# Nanobody variants against an eCIS core domain-containing protein

The target was an eCIS core domain-containing protein from Bacteroidota.

Target sequence: MKVRIKENSLLAKIAARKMKADKVAIVFGNTIHLHQTTRTEFLDNKEWVCHELKHVEQYKRNGFVVFICKYLFDWLKNGYYNNKFEVEARRSELEIEKIKTTEFI

Starting nanobody binder, numbered sequentially along the chain: EVQLVESGGGLVQPGGSLRLSCAASGRTSSNYAMGWFRQAPGQEREFVALINTDGSFTDYSDSAKGRFTISRDNAKNTVYLQMNSLKPEDTGVYFCAALSLYPMTPDYWGQGTQVTVSS

Predicted starting complex, target first:
Amino acid sequence: MKVRIKENSLLAKIAARKMKADKVAIVFGNTIHLHQTTRTEFLDNKEWVCHELKHVEQYKRNGFVVFICKYLFDWLKNGYYNNKFEVEARRSELEIEKIKTTEFI
Amino acid sequence: EVQLVESGGGLVQPGGSLRLSCAASGRTSSNYAMGWFRQAPGQEREFVALINTDGSFTDYSDSAKGRFTISRDNAKNTVYLQMNSLKPEDTGVYFCAALSLYPMTPDYWGQGTQVTVSS
């Protein structure tokens, strides 16, 4: 799987402001957008990487627009923490072997 | 490292109210989103409520919506859960957790406080 990492992303900066977070990684399609963390720092945190890789897979499995719609609908239905896509991503955090089959571009 | 101590649990009749507190110490708790989780005997620990660092964002489980309110006082490094209209189904051990802001995964847990709702 090919995954792009974009440092100093405006998208991630906006997300960080909304969540009142210092460091953010947010997935949009096949791209992990970073704010206040570098590519190297992010990739060293294996559980965080695995979490975001699951979101990339969710985009790929559902399609870009469809995933966003399903994510927002599920968020309205089940809330943020119990959003099924977030539950799936948190359960994937220990699947560290998936990093080895991922090409980061 | 963050250390968390819950208090305020007890025995209450159905329809009653309790206020749980979670005192944080160690590293500044204001850098974490905070959450409440509960566990009934023989069940997995389930999400109840969360609050971000400054209180501007909250999220509730379906069972908590409309009855429970999470809040925080960062000057006191304390998080609260106001529980109203309690039901027997709310019985369990309530845990405070410090959550990473992204991906909002529980990193630290308290020891828990027992809440029992019974006639």

All structures were generated by a model, and the effects on binding were predicted from those interfaces rather than measured.

## 1. D59M

The first variant changed D59, in CDR2 of the binder, to methionine. The aspartate lay against G79 and Y80 in a target loop and hydrogen-bonded to the backbone of Y80 and Y81. Predicted affinity decreased sharply, and the starting design remained the template, the best design so far. The variant could not be placed reliably on the target. Methionine cannot match the hydrogen bonding of a carboxylate, so the change probably removed an anchor.

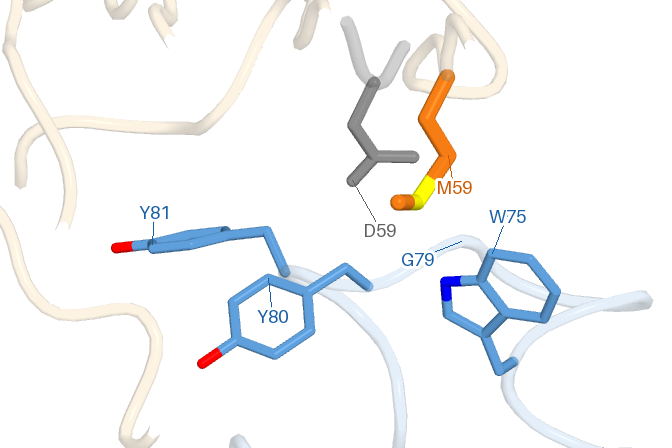
The binder change D59M near target W75, G79, Y80 and Y81, with the old side chain in gray, the new one in orange and target residues in blue. Here and below, any dashes link polar atoms that lie close in one sampled model; only those that persist from model to model count as bonds in the text.

## 2. S56G/P103S

In the binder, S56 of CDR2 only grazed target K20, while P103 of CDR3 rested on the helical target residue H51. With glycine and serine in their places, predicted binding was improved, and this variant became the template.

G56 remained marginal, whereas S103 kept the H51 contact and added a hydrogen bond to target E93. Binder F57 also gained packing with target M19, as did binder M104 with target Y81. A hydroxyl can donate a hydrogen bond where proline cannot, which may have helped, but the two changes were not tested separately.

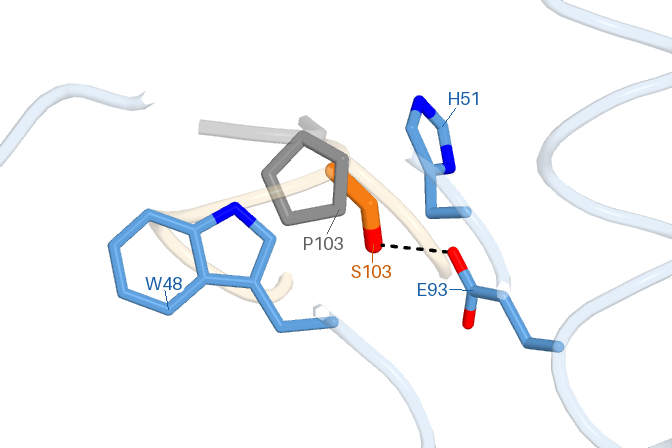
P103S in the binder, shown with target W48, H51 and E93.

## 3. F57Y

F57Y added a hydroxyl to a CDR2 ring that packed against target M19, W75 and Y80. The variant was a poorer predicted binder and was set aside. Y57 lost M19 and made only faint contact with W75 and Y80. This largely hydrophobic patch may have had neither room nor a partner for the polar group.

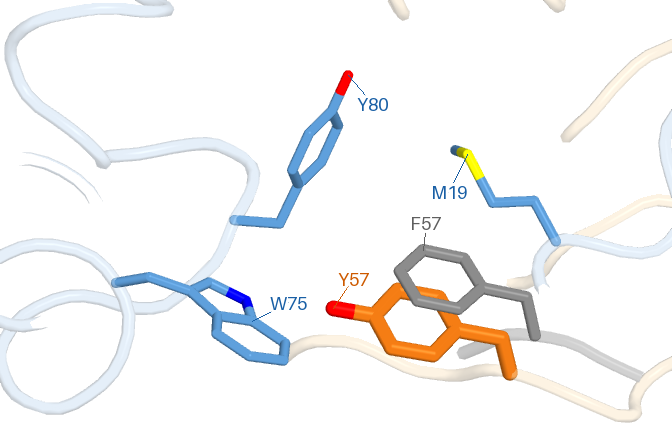
F57Y in the binder beside target M19, W75 and Y80.

## 4. L50I/D59F

This variant altered CDR2 at L50, which lay against target Y81, and at D59, the hydrogen-bonding partner of the target's Y80 and Y81 backbone. Predicted binding was greatly reduced, so neither change was kept. No dependable binding arrangement emerged. As with D59M, loss of the aspartate's hydrogen bonds was a plausible cause, although the effect of the isoleucine could not be separated from it.

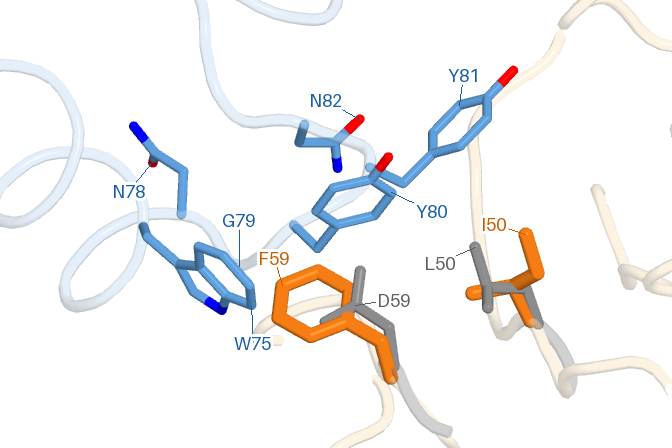
The L50I/D59F variant overlaid on the earlier design's pose, with target W75, G79, Y80 and Y81 among the residues drawn.

## 5. L101P

L101, in the binder's CDR3, had no consistent contact with the target. Replacing it with proline increased predicted affinity, and the change entered the template. P101 made no stable contact either, leaving the gain unexplained by direct interactions. Proline restricts backbone rotation and may have held the neighbouring CDR3 residues in a suitable shape.

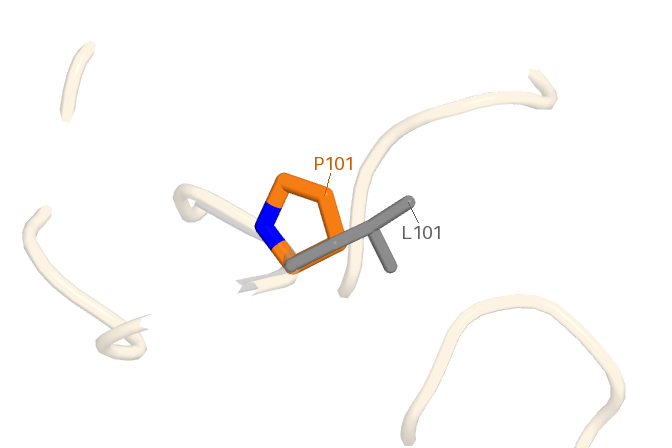
L101P in the binder, with no target residue close enough to be drawn.

## 6. D107L

D107L replaced a CDR3 aspartate that sat near another negative charge, target E47. The result was a better predicted binder and was adopted as the template. The leucine formed no lasting contact with the target, so the benefit probably came from relieving repulsion rather than from new packing.

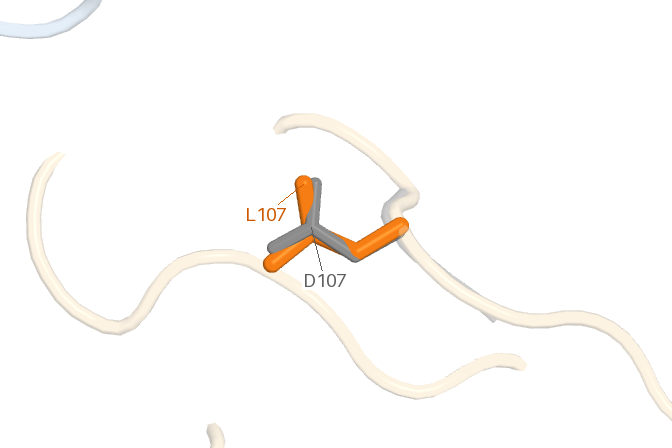
D107L in the binder, where no target residue lies near enough to appear.

## 7. N52E/T105Y

Binder N52, in CDR2, hydrogen-bonded to the backbone of target M19 and K20, and binder T105, in CDR3, to target E93. When they became glutamate and tyrosine, predicted affinity fell steeply, and the template was retained.

E52 merely brushed M19 and K20, Y105 leaned on E93 without the hydrogen bond, and binder M104 lost its packing with target Y80. Both larger side chains seemed ill suited to the short polar interactions they replaced, though their shares of the loss were unknown.

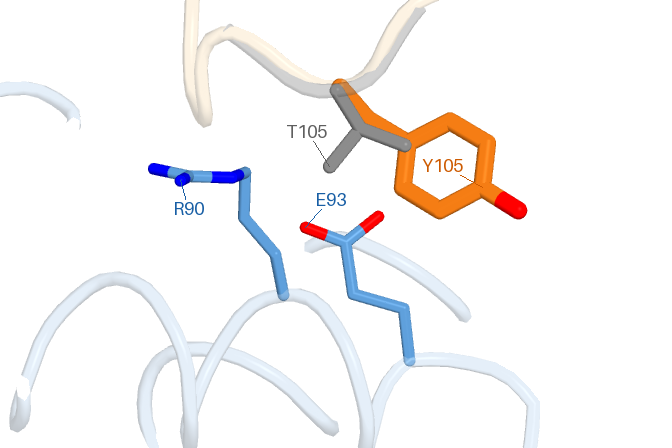
T105Y in the binder, shown with target R90 and E93.

## 8. T105P

Here binder T105, the hydrogen-bonding partner of target E93, was changed alone, to proline. Predicted binding was strongly reduced, and the threonine stayed. P105 packed against the target's helical R90 and E93, and binder D59 regained a contact with target G79, but the hydrogen bond was gone. Proline has no donor and also constrains the loop, and either property could have outweighed the added packing.

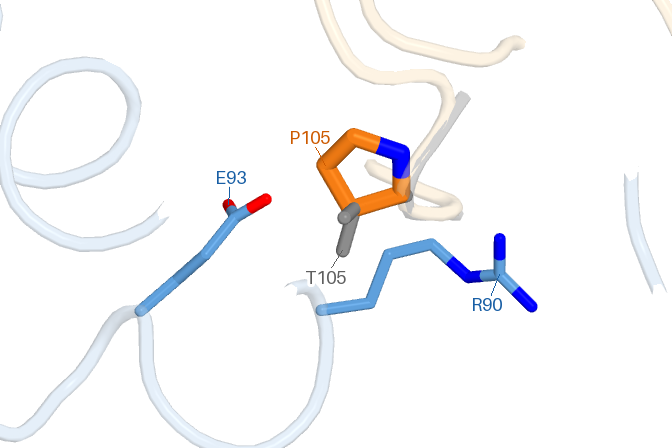
T105P in the binder next to target R90 and E93.

## 9. N52S/T105N

Serine replaced binder N52, which bonded to the target backbone at M19 and K20, and asparagine replaced binder T105, which bonded to target E93. Predicted affinity decreased, and the variant was not carried forward.

N105 preserved the hydrogen bond to E93, added one to the backbone of target R90 and packed against both residues. S52, however, made no regular contact with the target. The serine may have been too short to do the work of N52, but the pairing left the responsible change uncertain.

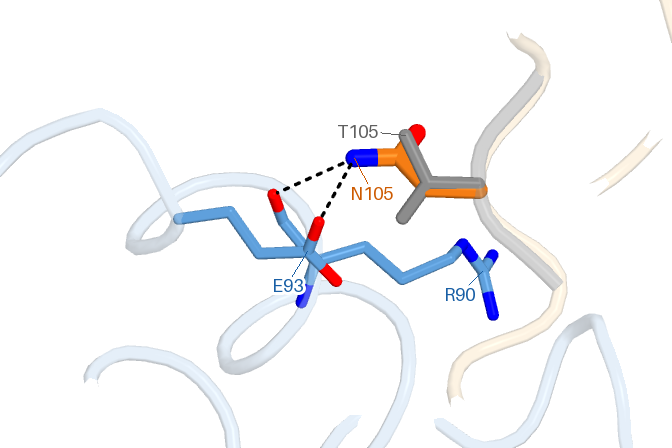
T105N in the binder alongside target R90 and E93.

## 10. D59T

D59T put a small, neutral, polar side chain where the binder's aspartate touched target Y80 and bonded to the backbone of Y80 and Y81. This was a poorer predicted binder than the template, which was kept.

T59 lost the hydrogen bonds and scarcely reached Y80. Packing also disappeared between binder F57 and target W75, and between binder M104 and target Y80. Polarity alone was apparently insufficient, and the carboxylate may have helped to seat the surrounding hydrophobic residues.

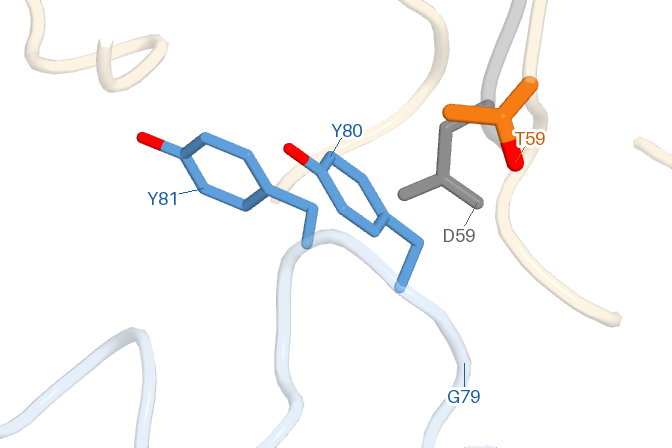
D59T in the binder at the target loop containing G79, Y80 and Y81.

## 11. Y102A/T105R

Both changes lay in CDR3, where Y102 rested against target K23 and W48 and T105 hydrogen-bonded to target E93. The variant was a much poorer predicted binder and was discarded.

A102 retained W48 but lost K23. R105 packed against E93 and formed a salt bridge with it, and binder D59 touched target G79. The new charge pair did not secure a gain; removal of the aromatic ring, the bulk of arginine, or both may have been responsible.

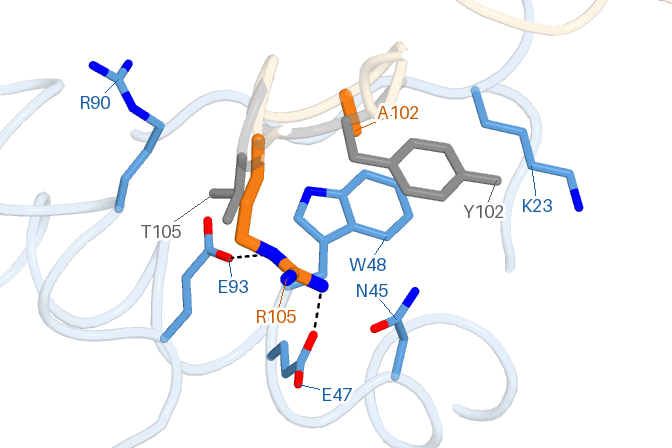
Y102A/T105R in the binder, with target residues including K23, W48, R90 and E93.

## 12. G56R

Binder G56, which made only glancing contact with target K20, was changed to arginine. Predicted binding was essentially unchanged, and the template kept its glycine. R56 packed against K20, but any benefit may have been offset by bringing positive charges together, or may have been small at this peripheral position.

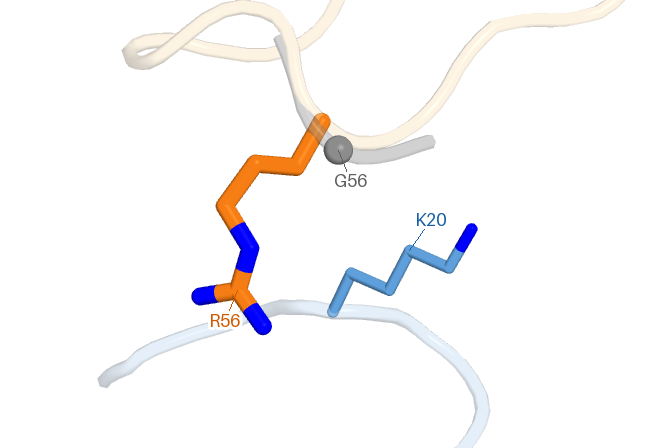
G56R in the binder beside target K20.

## 13. Y102I

Y102I exchanged the CDR3 ring that contacted target K23 and W48 for a branched aliphatic side chain. A large decrease in predicted affinity followed, leaving the template as it was. Like A102, I102 touched W48 but not K23. This single change suggested that hydrophobicity was not enough, and that tyrosine's reach and flat surface were needed to engage both residues.

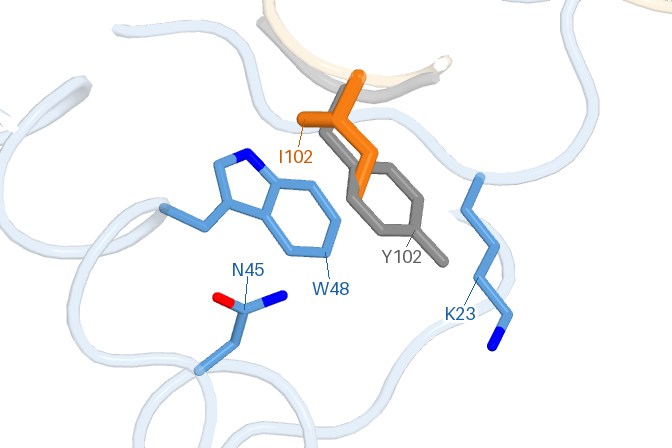
Y102I in the binder, shown with target K23, N45 and W48.

## 14. D59P/S103V

Proline replaced binder D59, which bonded to the target's Y80 and Y81 backbone, and valine replaced binder S103, which touched target H51 and bonded to E93. Predicted binding was severely reduced, and both changes were dropped.

P59 still touched Y80, and V103 packed against target W48, H51 and E93, but neither kept the hydrogen bonds. Binder M104 gained a backbone hydrogen bond with target Y81, while the binder's F57 and M104 lost target W75 and Y80, respectively. The same packing had been lost with D59T, which implicated position 59 without clearing the valine.

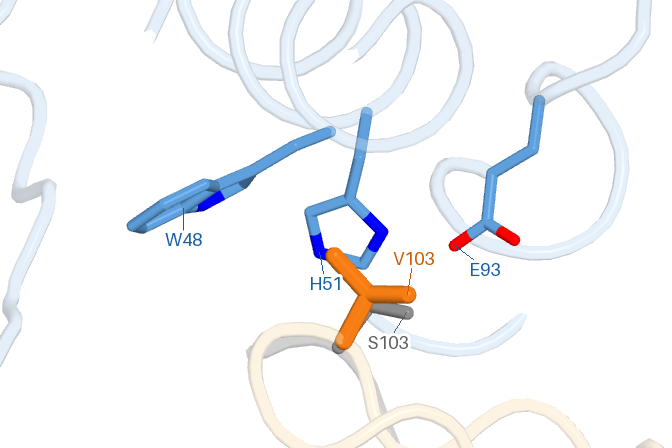
S103V in the binder among target W48, H51 and E93.

## 15. G56W

Tryptophan was introduced at binder G56, on the fringe of target K20. Predicted affinity decreased greatly, and glycine was retained. W56 packed against K20, much as the tolerated arginine had, so the contacts did not account for the loss. A broad, rigid ring may have been harder to accommodate than a flexible chain.

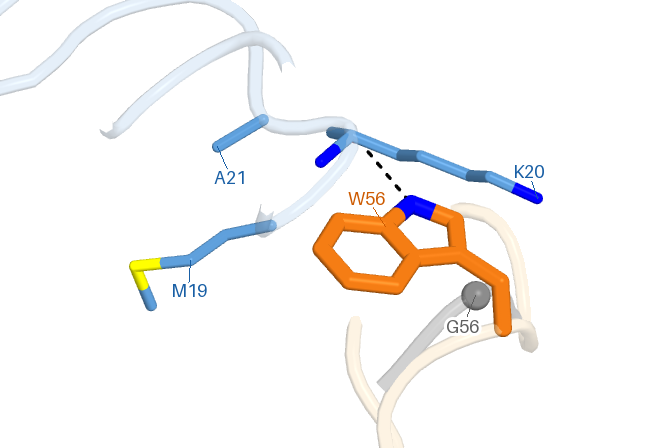
G56W in the binder near target M19, K20 and A21.

## 16. D54E

Binder D54, in CDR2, had formed a salt bridge with target K20 in the starting design but only skimmed it in the template. Lengthening it to glutamate left predicted binding about the same, and the change was not adopted. E54 was similarly marginal, suggesting that the exact reach of this acid mattered little.

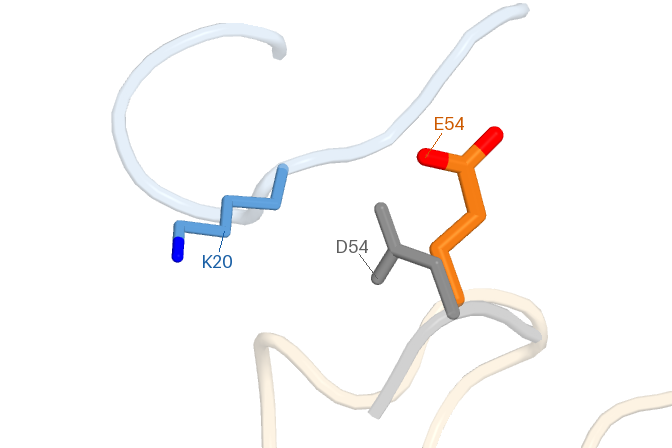
D54E in the binder, shown with target K20.

## 17. S103D

S103D placed a negative charge where the binder's serine touched target H51 and hydrogen-bonded to target E93. The variant was neither a better nor a poorer predicted binder, and the serine remained. D103 kept H51, lost the hydrogen bond and lay close to the like charge of E93. The contacts did not explain this tolerance, which cautioned against crediting the earlier S56G/P103S gain to that hydrogen bond alone.

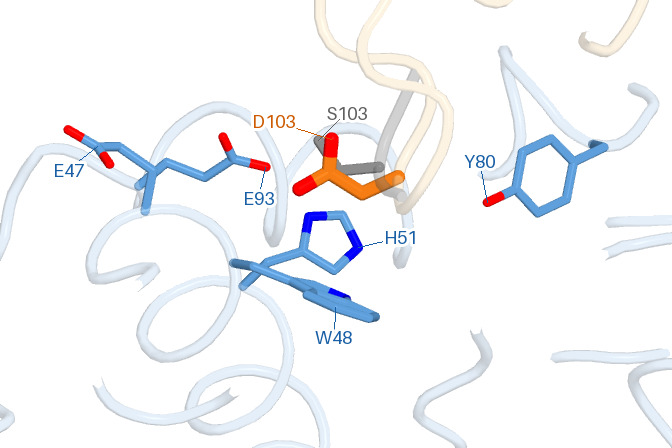
S103D in the binder, with target residues including W48, H51 and E93.

## The resulting design and the target's preferences

The best design was variant 6, carrying S56G/L101P/P103S/D107L. It was a far better predicted binder than the starting nanobody, and its interface was modelled with confidence.

Its sequence was: EVQLVESGGGLVQPGGSLRLSCAASGRTSSNYAMGWFRQAPGQEREFVALINTDGGFTDYSDSAKGRFTISRDNAKNTVYLQMNSLKPEDTGVYFCAALSPYSMTPLYWGQGTQVTVSS

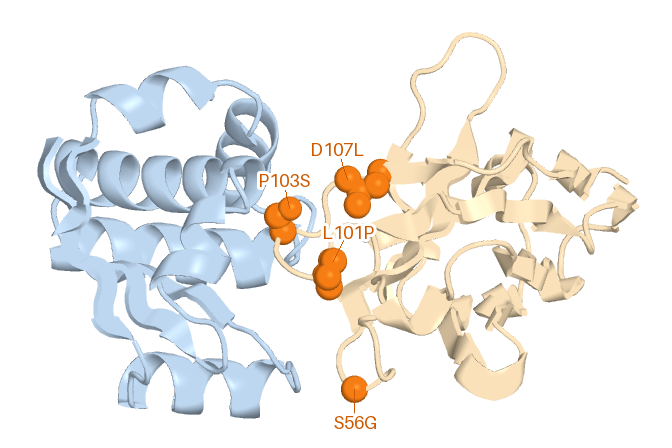
The final complex, with the target in pale blue, the binder in pale orange and the side chains that differ from the start as orange spheres.

The predictions favored hydrophobic packing held in place by short polar side chains. Target Y81 was met by binder F37 and F47 from the framework, together with L50 and M104; none of these was changed alone. Binder F57 covered target M19, W75 and Y80, where phenylalanine was preferred to tyrosine, and binder Y102 spanned target K23 and W48, where an aromatic ring appeared necessary.

Among the binder's polar positions, the predictions favored aspartate at 59 for the target's Y80 and Y81 backbone, and threonine at 105 for target E93. Asparagine at 52 suited the target backbone at M19 and K20, although that evidence came only from paired changes. Binder position 103, against target H51, accepted serine or aspartate. Outside the direct contacts, proline at 101 and an uncharged leucine at 107 were favored.

The predictions argued against replacing D59 or Y102, placing proline at 105 or tryptophan at 56, and leaving an acid at 107 near target E47. Extra contact with target K20 brought no predicted gain, and added packing did not rescue variants that had given up the short hydrogen bonds.